# Nanobody substitutions against chloroplast NAD(P)H-quinone oxidoreductase subunit I

The site on chloroplastic NAD(P)H-quinone oxidoreductase subunit I posed a problem of mixed chemistry. Its short helices and loops set aromatic and aliphatic side chains alongside basic residues and exposed backbone groups. A nanobody (VHH) had to cover the oily parts while accommodating the polar ones. All structures and binding outcomes described here came from computation, and none was measured.

Target sequence: MPITICWALSAQALKILREPINLALFRRPLGRVYVIPERCKECGFCWSFCPMDVLERSDEFNPNGYRYPKVKSGKENDCVNCKMCSLICPELAIYTVEVS

Starting nanobody: QVQLVESGGGLAQAGGSLRLSCAASGRGISTHAMAWFRQPPGKEREFVAAGNSKSGITYYADSVKGRFTISRDNAKNTVYLQMNSLKPEDTAVYYCAALILDYDYYYPYYIYWGQGTQVTVSS

Backbone model:
Amino acid sequence: MPITICWALSAQALKILREPINLALFRRPLGRVYVIPERCKECGFCWSFCPMDVLERSDEFNPNGYRYPKVKSGKENDCVNCKMCSLICPELAIYTVEVS
Amino acid sequence: QVQLVESGGGLAQAGGSLRLSCAASGRGISTHAMAWFRQPPGKEREFVAAGNSKSGITYYADSVKGRFTISRDNAKNTVYLQMNSLKPEDTAVYYCAALILDYDYYYPYYIYWGQGTQVTVSS
């Protein structure tokens, strides 16, 4: 095997060494979930499609008799602000905001 | 780089059928969910159908439930929308959206959009 294959395979490693990656110290943008309970009609889309499994149906009812979504206990910091919940909600009853 | 390409749009008669396809391509992609939206002429974009890629759960807007079926080919990262019993009010530009885990980025999930495909249903 020629030595050039070894250098080509290490090109990504050399880039990493030149640009130090301190991912443990780098602050990740987080999302905070906000719900507008009176708009919700309990379709279940938001908690079924959350990639981080942050959402569940609450035991509480809005004025129209629907159980709106809430953040699961212990997952308050797991939202990644992907916007899927607001995109898929037909009533625009849920959204996220970046927390920096 | 991730690309979504819709195809299968066109002209149909009321009561007819069309099948839309949306192919996701790119290095190192993993789709969590794929969805269809549509924008009727002069109206805001509205949800049509979505499928969760891991659970297989599907959801439909009430206006299309029973007439449209979303399905997926995981090997091709492709989602389909089978549209039966078409009505003139189904006339719209149909957009594919995907929630994709992108290992090359700091943020784990992004929503990607296709350019849209026109569906026209005449009476």

Residues are numbered sequentially along each chain, not by an antibody scheme. In the starting model, the binder's CDR1 and CDR2 gathered around target F49, its long CDR3 reached toward target F26 through P29, and its framework lay against target F45, L87 and I88. Each step made one or more substitutions in the reference, meaning the best design up to that point.

## 1. P108L

P108L, in CDR3, scored below the starting reference. The proline had rested against target V80, but the leucine variant could not be placed on the target with confidence. Leucine is also nonpolar, so the cost may have come from its shape or from losing proline's restraint on the loop. P108 stayed.

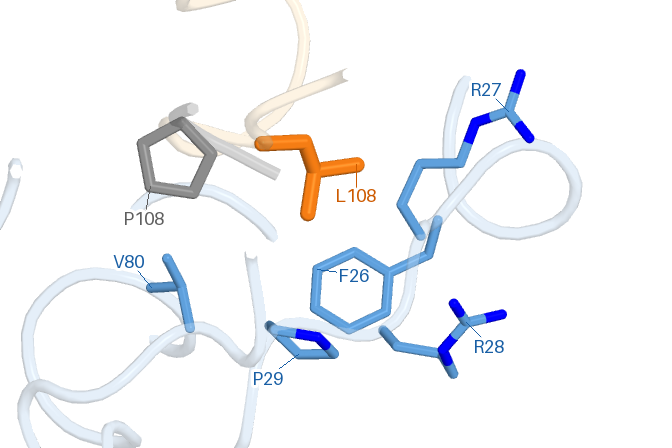
Close-up of P108L near target F26, R27, R28, P29 and V80, with the old side chain in gray, the new one in orange and target residues in blue. Throughout, dashed lines are the polar contacts of just the one model drawn; the discussion ignores those that don't recur across predictions.

## 2. Y106D

The CDR3 substitution Y106D was predicted to bind more weakly and was dropped. The tyrosine had lain against target L23, F26, R27 and R28 and hydrogen-bonded to the backbone of the last three. Aspartate might seem a natural partner for two arginines, but it lacks the ring's surface and reach, which could explain why no reliable pose emerged.

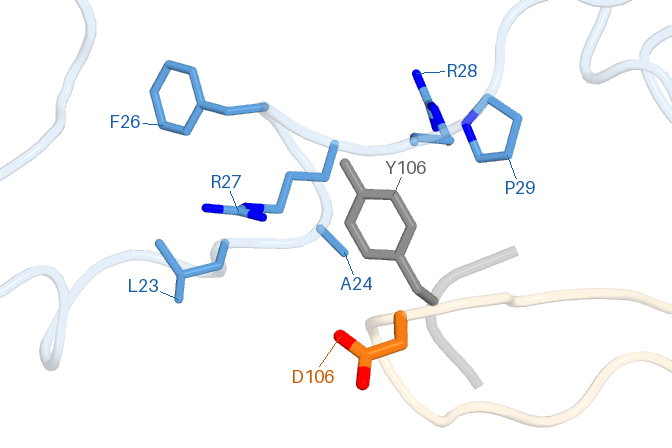
Y106D beside target L23, F26, R27, R28 and P29.

## 3. P108W/Y110S

Together, P108W/Y110S in CDR3 scored below the reference. P108 had touched target V80, whereas Y110 had no lasting target contact. The variant's pose was too uncertain to show where the bulky tryptophan or small serine went, and the loss could not be assigned to either. The starting design remained the reference.

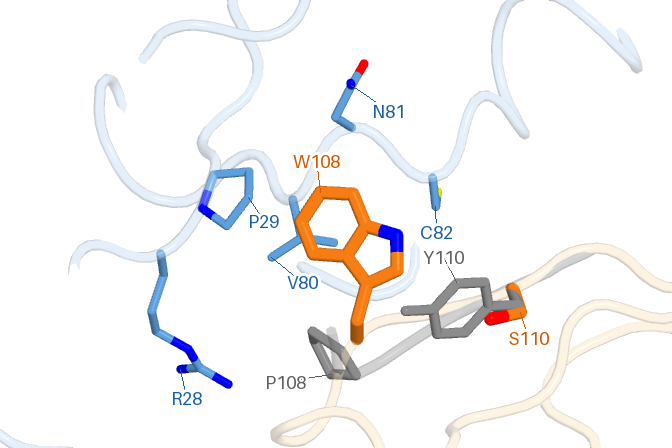
P108W/Y110S near target R28, P29, V80 and C82, with the variant laid onto the earlier design's pose.

## 4. Y59I/Y110S

Y59I/Y110S was predicted to bind far more tightly and became the reference. In CDR2, Y59 had contacted target F45, S48 and F49, with a hydrogen bond to S48. Isoleucine gave up S48, kept both phenylalanines and reached target I88. The binder shifted, and its framework residue F47 lost contact with target F45.

A compact, branched hydrocarbon plausibly suited this oily patch better than a long phenol. Position 110 in CDR3 held no stable target contact with either residue, but it could have influenced the loop's shape, so this comparison credited only the pair.

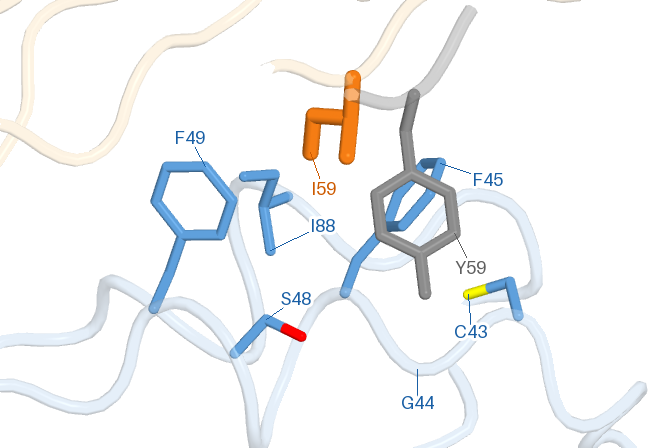
Y59I among target F45, S48, F49 and I88.

## 5. A50V/G51S

The CDR2 pair A50V/G51S was expected to hurt binding severely, and neither substitution was kept. A50 had sat against target F49, while G51 only grazed it. Enlarging two adjacent small residues may have crowded that ring or distorted CDR2, but without a dependable pose the cause remained open.

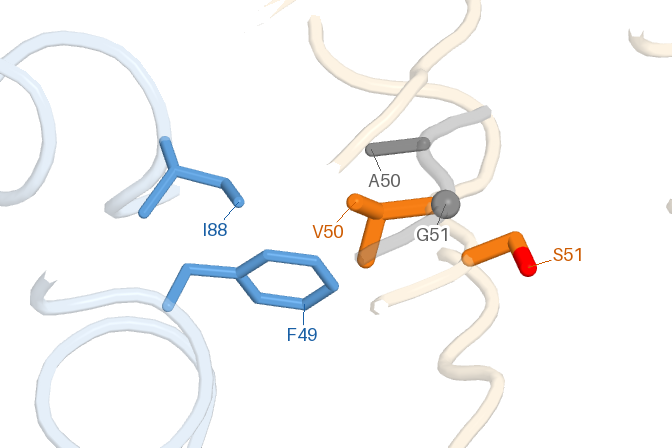
A50V/G51S next to target F49 and I88.

## 6. L99S/Y103H

With L99S/Y103H, both in CDR3, the design scored below the reference and was set aside. L99 had covered target P51, C82 and M84, whereas serine merely brushed M84. Position 103 had no consistent target contact as tyrosine or histidine. The pose moved, restoring the contact between binder F47 and target F45. Losing leucine's nonpolar surface was the likelier cause, although it was not tested alone.

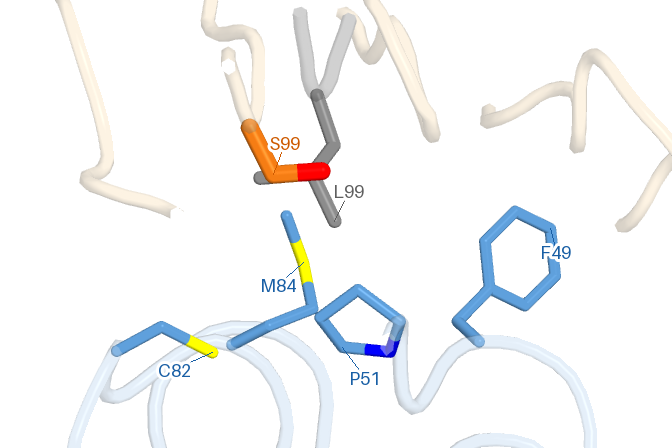
L99S near target F49, P51, C82 and M84.

## 7. H32D

H32D, in CDR1, was predicted to bind much more weakly, so H32 stayed. The histidine had hydrogen-bonded to the backbone of target F49 and leaned on target P51. Aspartate kept neither contact, and the binder changed position. A short, charged side chain that favors water was probably a poor replacement for a ring lying against proline.

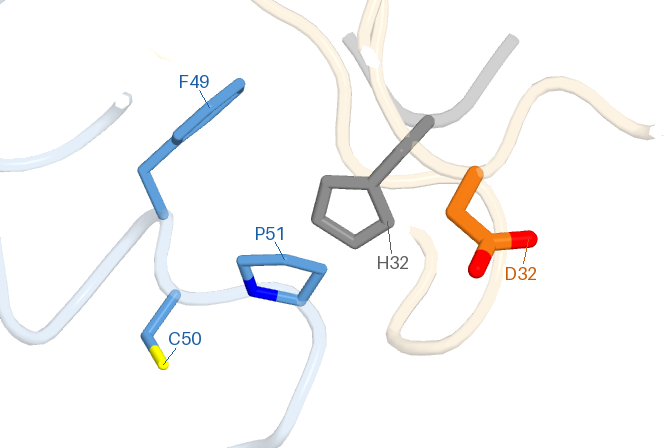
H32D beside target F49, C50 and P51.

## 8. G51S/Y107G

Combining G51S in CDR2 with Y107G in CDR3 scored far below the reference, which was left unchanged. G51 and Y107 had only skimmed target F49 and P29, respectively, and the variant had no trustworthy pose. Such light contacts did not explain the size of the loss. Removing one glycine and introducing another could have altered either loop's conformation.

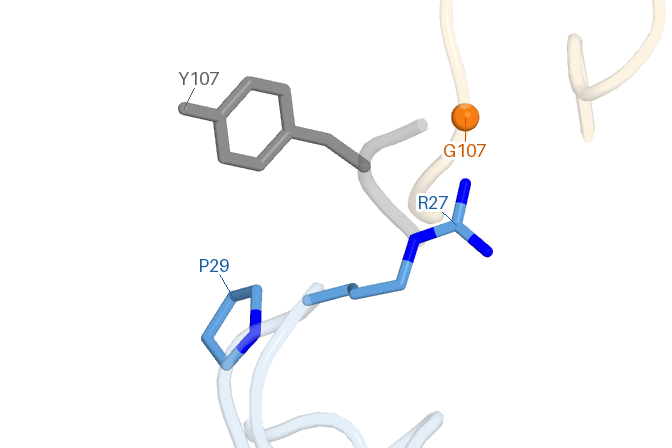
Y107G near target R27 and P29.

## 9. Y103I/P108E

The CDR3 pair Y103I/P108E scored about level with the reference and was not adopted. Neither position held a persistent target contact before or after, since P108 no longer sat steadily on target V80 in this reference. The glutamate formed no lasting salt bridge with nearby target R28, so proximity to an opposite charge brought no evident benefit.

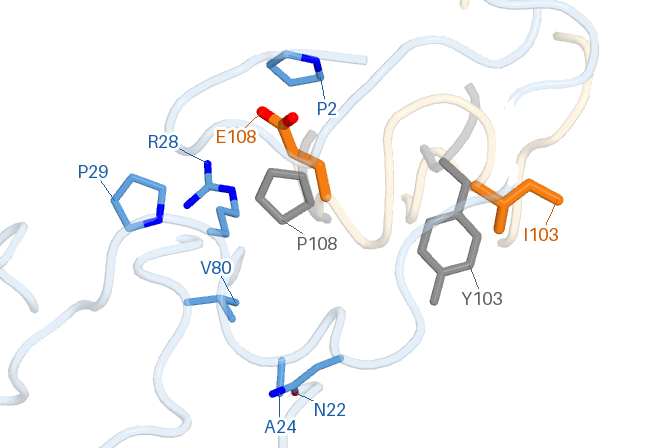
Y103I/P108E with target N22, A24, R28, P29 and V80.

## 10. A50I

A50I, in CDR2, was expected to hurt considerably and was discarded. Alanine had contacted only target F49, and isoleucine added target M84 and I88. However, the pose shifted and binder N52 lost its hydrogen bond to the backbone of target S48. The larger side chain apparently wedged the binder out of position, at a cost that the extra nonpolar contacts did not repay. The same crowding could have affected valine in step 5.

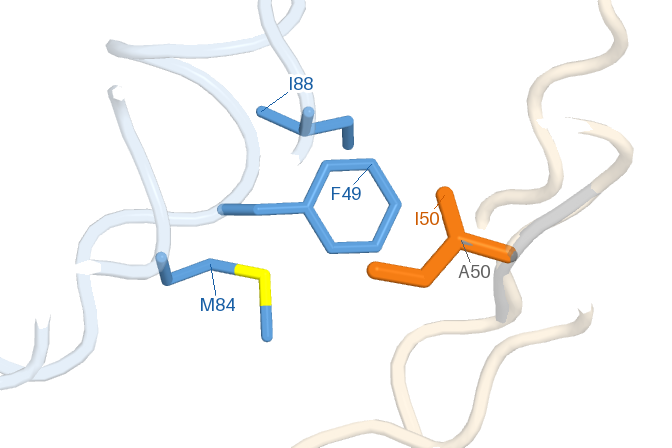
A50I against target F49, M84 and I88, with the old binder laid onto the new pose.

## 11. I59L

Exchanging one isomer for another in CDR2, I59L scored below the reference. Leucine still touched target F45 and F49 but missed I88. The two side chains have the same size and similar hydrophobicity, which suggested that isoleucine's branch close to the backbone fitted this patch better. I59 was retained.

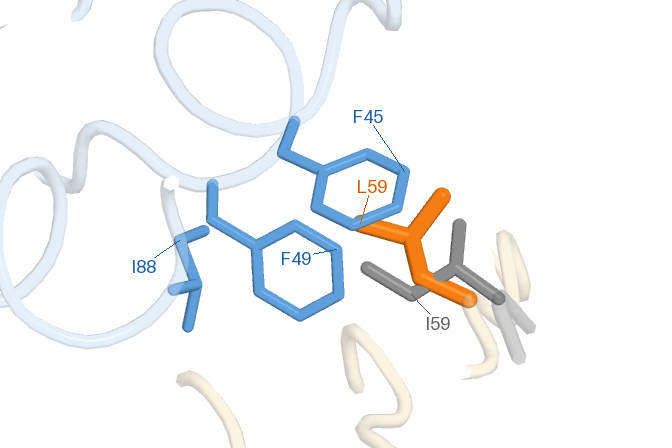
I59L among target F45, F49 and I88.

## 12. N52S

The CDR2 substitution N52S was predicted to bind far more weakly, and N52 remained. Serine preserved the contact with target F49 but lost asparagine's hydrogen bond to the backbone of target S48. Although a hydroxyl can also form such bonds, this shorter side chain probably could not reach.

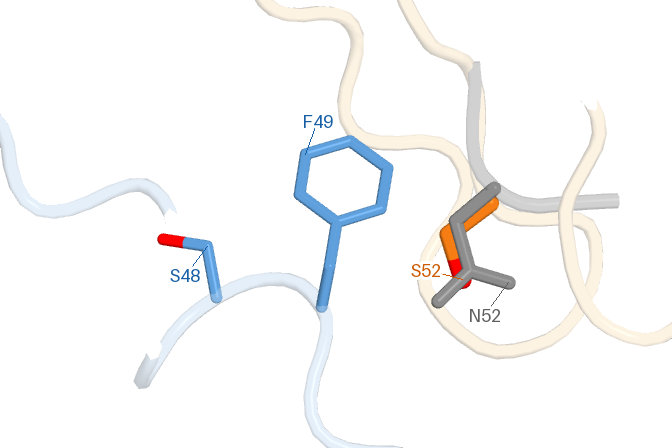
N52S beside target S48 and F49.

## 13. P108W

P108W, made alone in CDR3, scored above the reference and was carried forward. Where proline had no stable contact, tryptophan lay against target R28, P29 and V80. Its broad indole ring plausibly bridged the proline, the valine and the arginine's long side chain.

This design differed from the step 3 variant only in having I59 instead of Y59. Isoleucine was therefore favored when W108 and S110 were present, perhaps because it seated the binder so that the tryptophan could reach these loops.

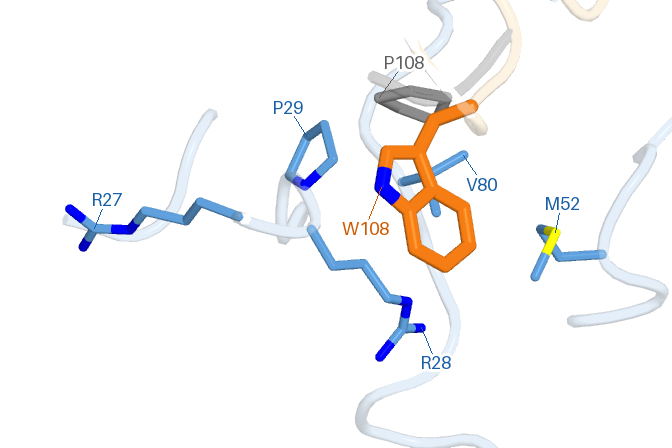
P108W near target R27, R28, P29, M52 and V80.

## 14. G51T

G51T, in CDR2, scored far below the new reference and was rejected. Threonine touched target F49 as lightly as glycine had, so the contacts offered no explanation. Both G51S variants had also fared badly, though each carried a second substitution. Position 51 may have needed glycine's backbone freedom, or lacked room for a side chain.

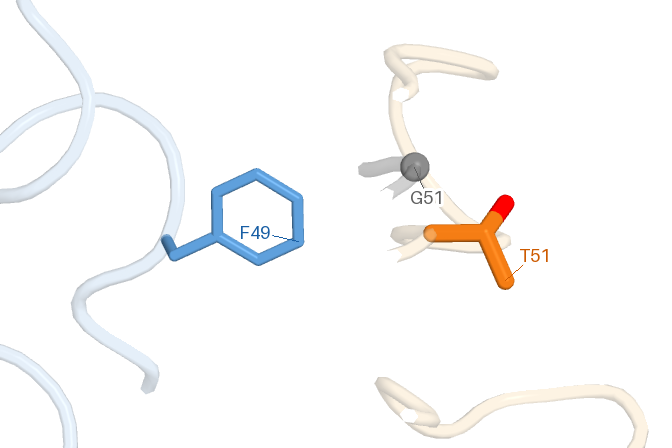
G51T next to target F49.

## 15. N52E

For N52E in CDR2, predicted binding was much weaker, and the reference stood. Glutamate stayed against target F49, but the hydrogen bond to the backbone of target S48 disappeared and the pose shifted. Glutamate is longer than asparagine and, when charged, cannot donate a hydrogen bond. Together with N52S, this pointed to a need for a donor of suitable length.

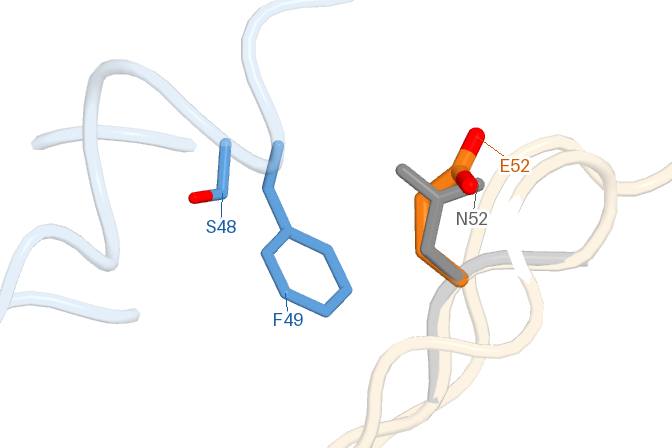
N52E beside target S48 and F49, with the old binder laid onto the new pose.

## 16. N52G/Y109T

N52G/Y109T was expected to hurt binding heavily and was not kept. Glycine removed the CDR2 side chain that had bonded to target S48 and touched F49. Threonine replaced the CDR3 ring that had covered target P51 and M52. The model found no convincing pose. Given the other substitutions at position 52, losing asparagine might have been enough, so the contribution of Y109 remained uncertain.

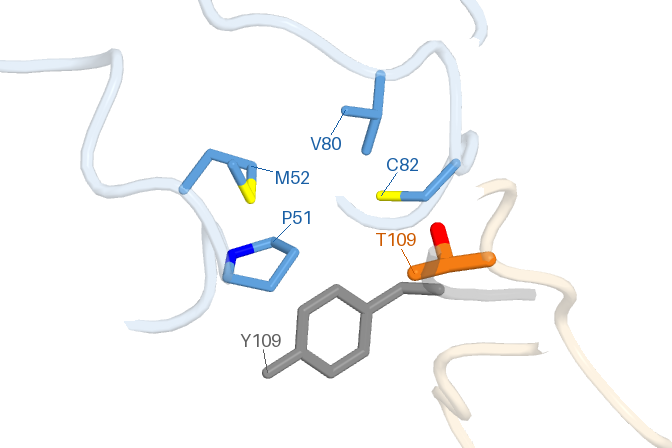
Y109T near target P51, M52, V80 and C82, with the variant laid onto the earlier design's pose.

## 17. H32F

H32F, in CDR1, was predicted to bind more tightly and became the reference. Histidine's hydrogen bond to the backbone of target F49 and its contact with P51 gave way to a phenyl ring lying across target F49, C50 and P51. Elsewhere, binder I111 lost its contact with target K83. Read alongside H32D, the result suggested that ring packing mattered more here than the hydrogen bond.

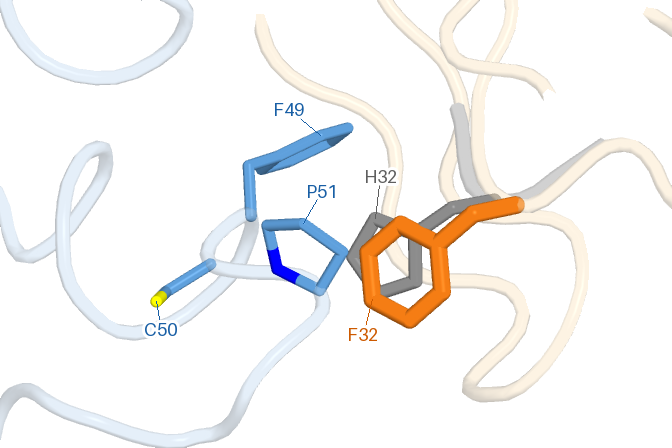
H32F against target F49, C50 and P51.

## The final design

The best design overall carried H32F/Y59I/P108W/Y110S. It scored far above the starting nanobody, and its interface was predicted with confidence.

Final nanobody: QVQLVESGGGLAQAGGSLRLSCAASGRGISTFAMAWFRQPPGKEREFVAAGNSKSGITIYADSVKGRFTISRDNAKNTVYLQMNSLKPEDTAVYYCAALILDYDYYYWYSIYWGQGTQVTVSS

In this model, binder W108 extended over target F26, R27, R28, P29 and V80, while binder Y106 and Y107 were no longer among the steady contacts. Binder I59 touched target F45 and F49, and target I88 was covered by binder F47.

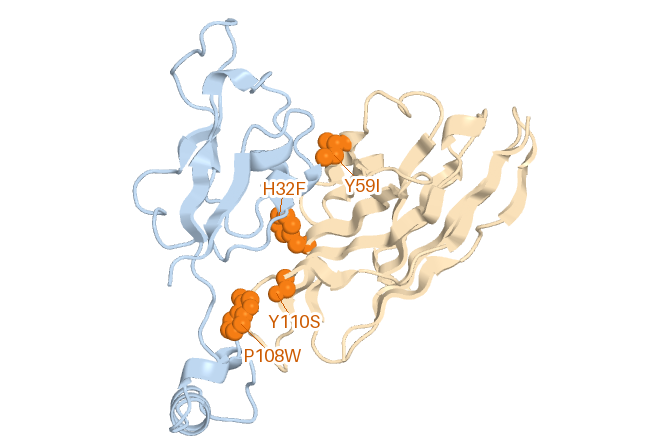
The whole final complex, with the target in pale blue, the binder in pale orange and the side chains that differ from the start as orange spheres.

## What this target wants from a binder

The predictions favored close nonpolar packing around target F45, F49 and P51. On the binder, that meant phenylalanine at 32, isoleucine over leucine or tyrosine at 59, and small residues at A50 and G51. The polar interaction they most clearly supported ran from binder N52 to the backbone of target S48.

In CDR3, they favored tryptophan at 108, in a binder carrying I59, to cover the target loop around R28 and P29 together with V80. Binder L99 on target P51, C82 and M84 and binder Y109 on target P51 and M52 appeared worth keeping, although both were changed only in pairs. Binder A33, F37, F47, I111 and W113 completed the modelled interface on target F45, F49, M84, L87 and I88, but were never varied.

The predictions disfavored added bulk at binder positions 50 and 51, replacement of N52, and aspartate in place of the rings at 32 or 106. Acidic substitutions showed no predicted benefit despite the target's arginines, and extra nonpolar contacts did not pay when they displaced the N52 hydrogen bond.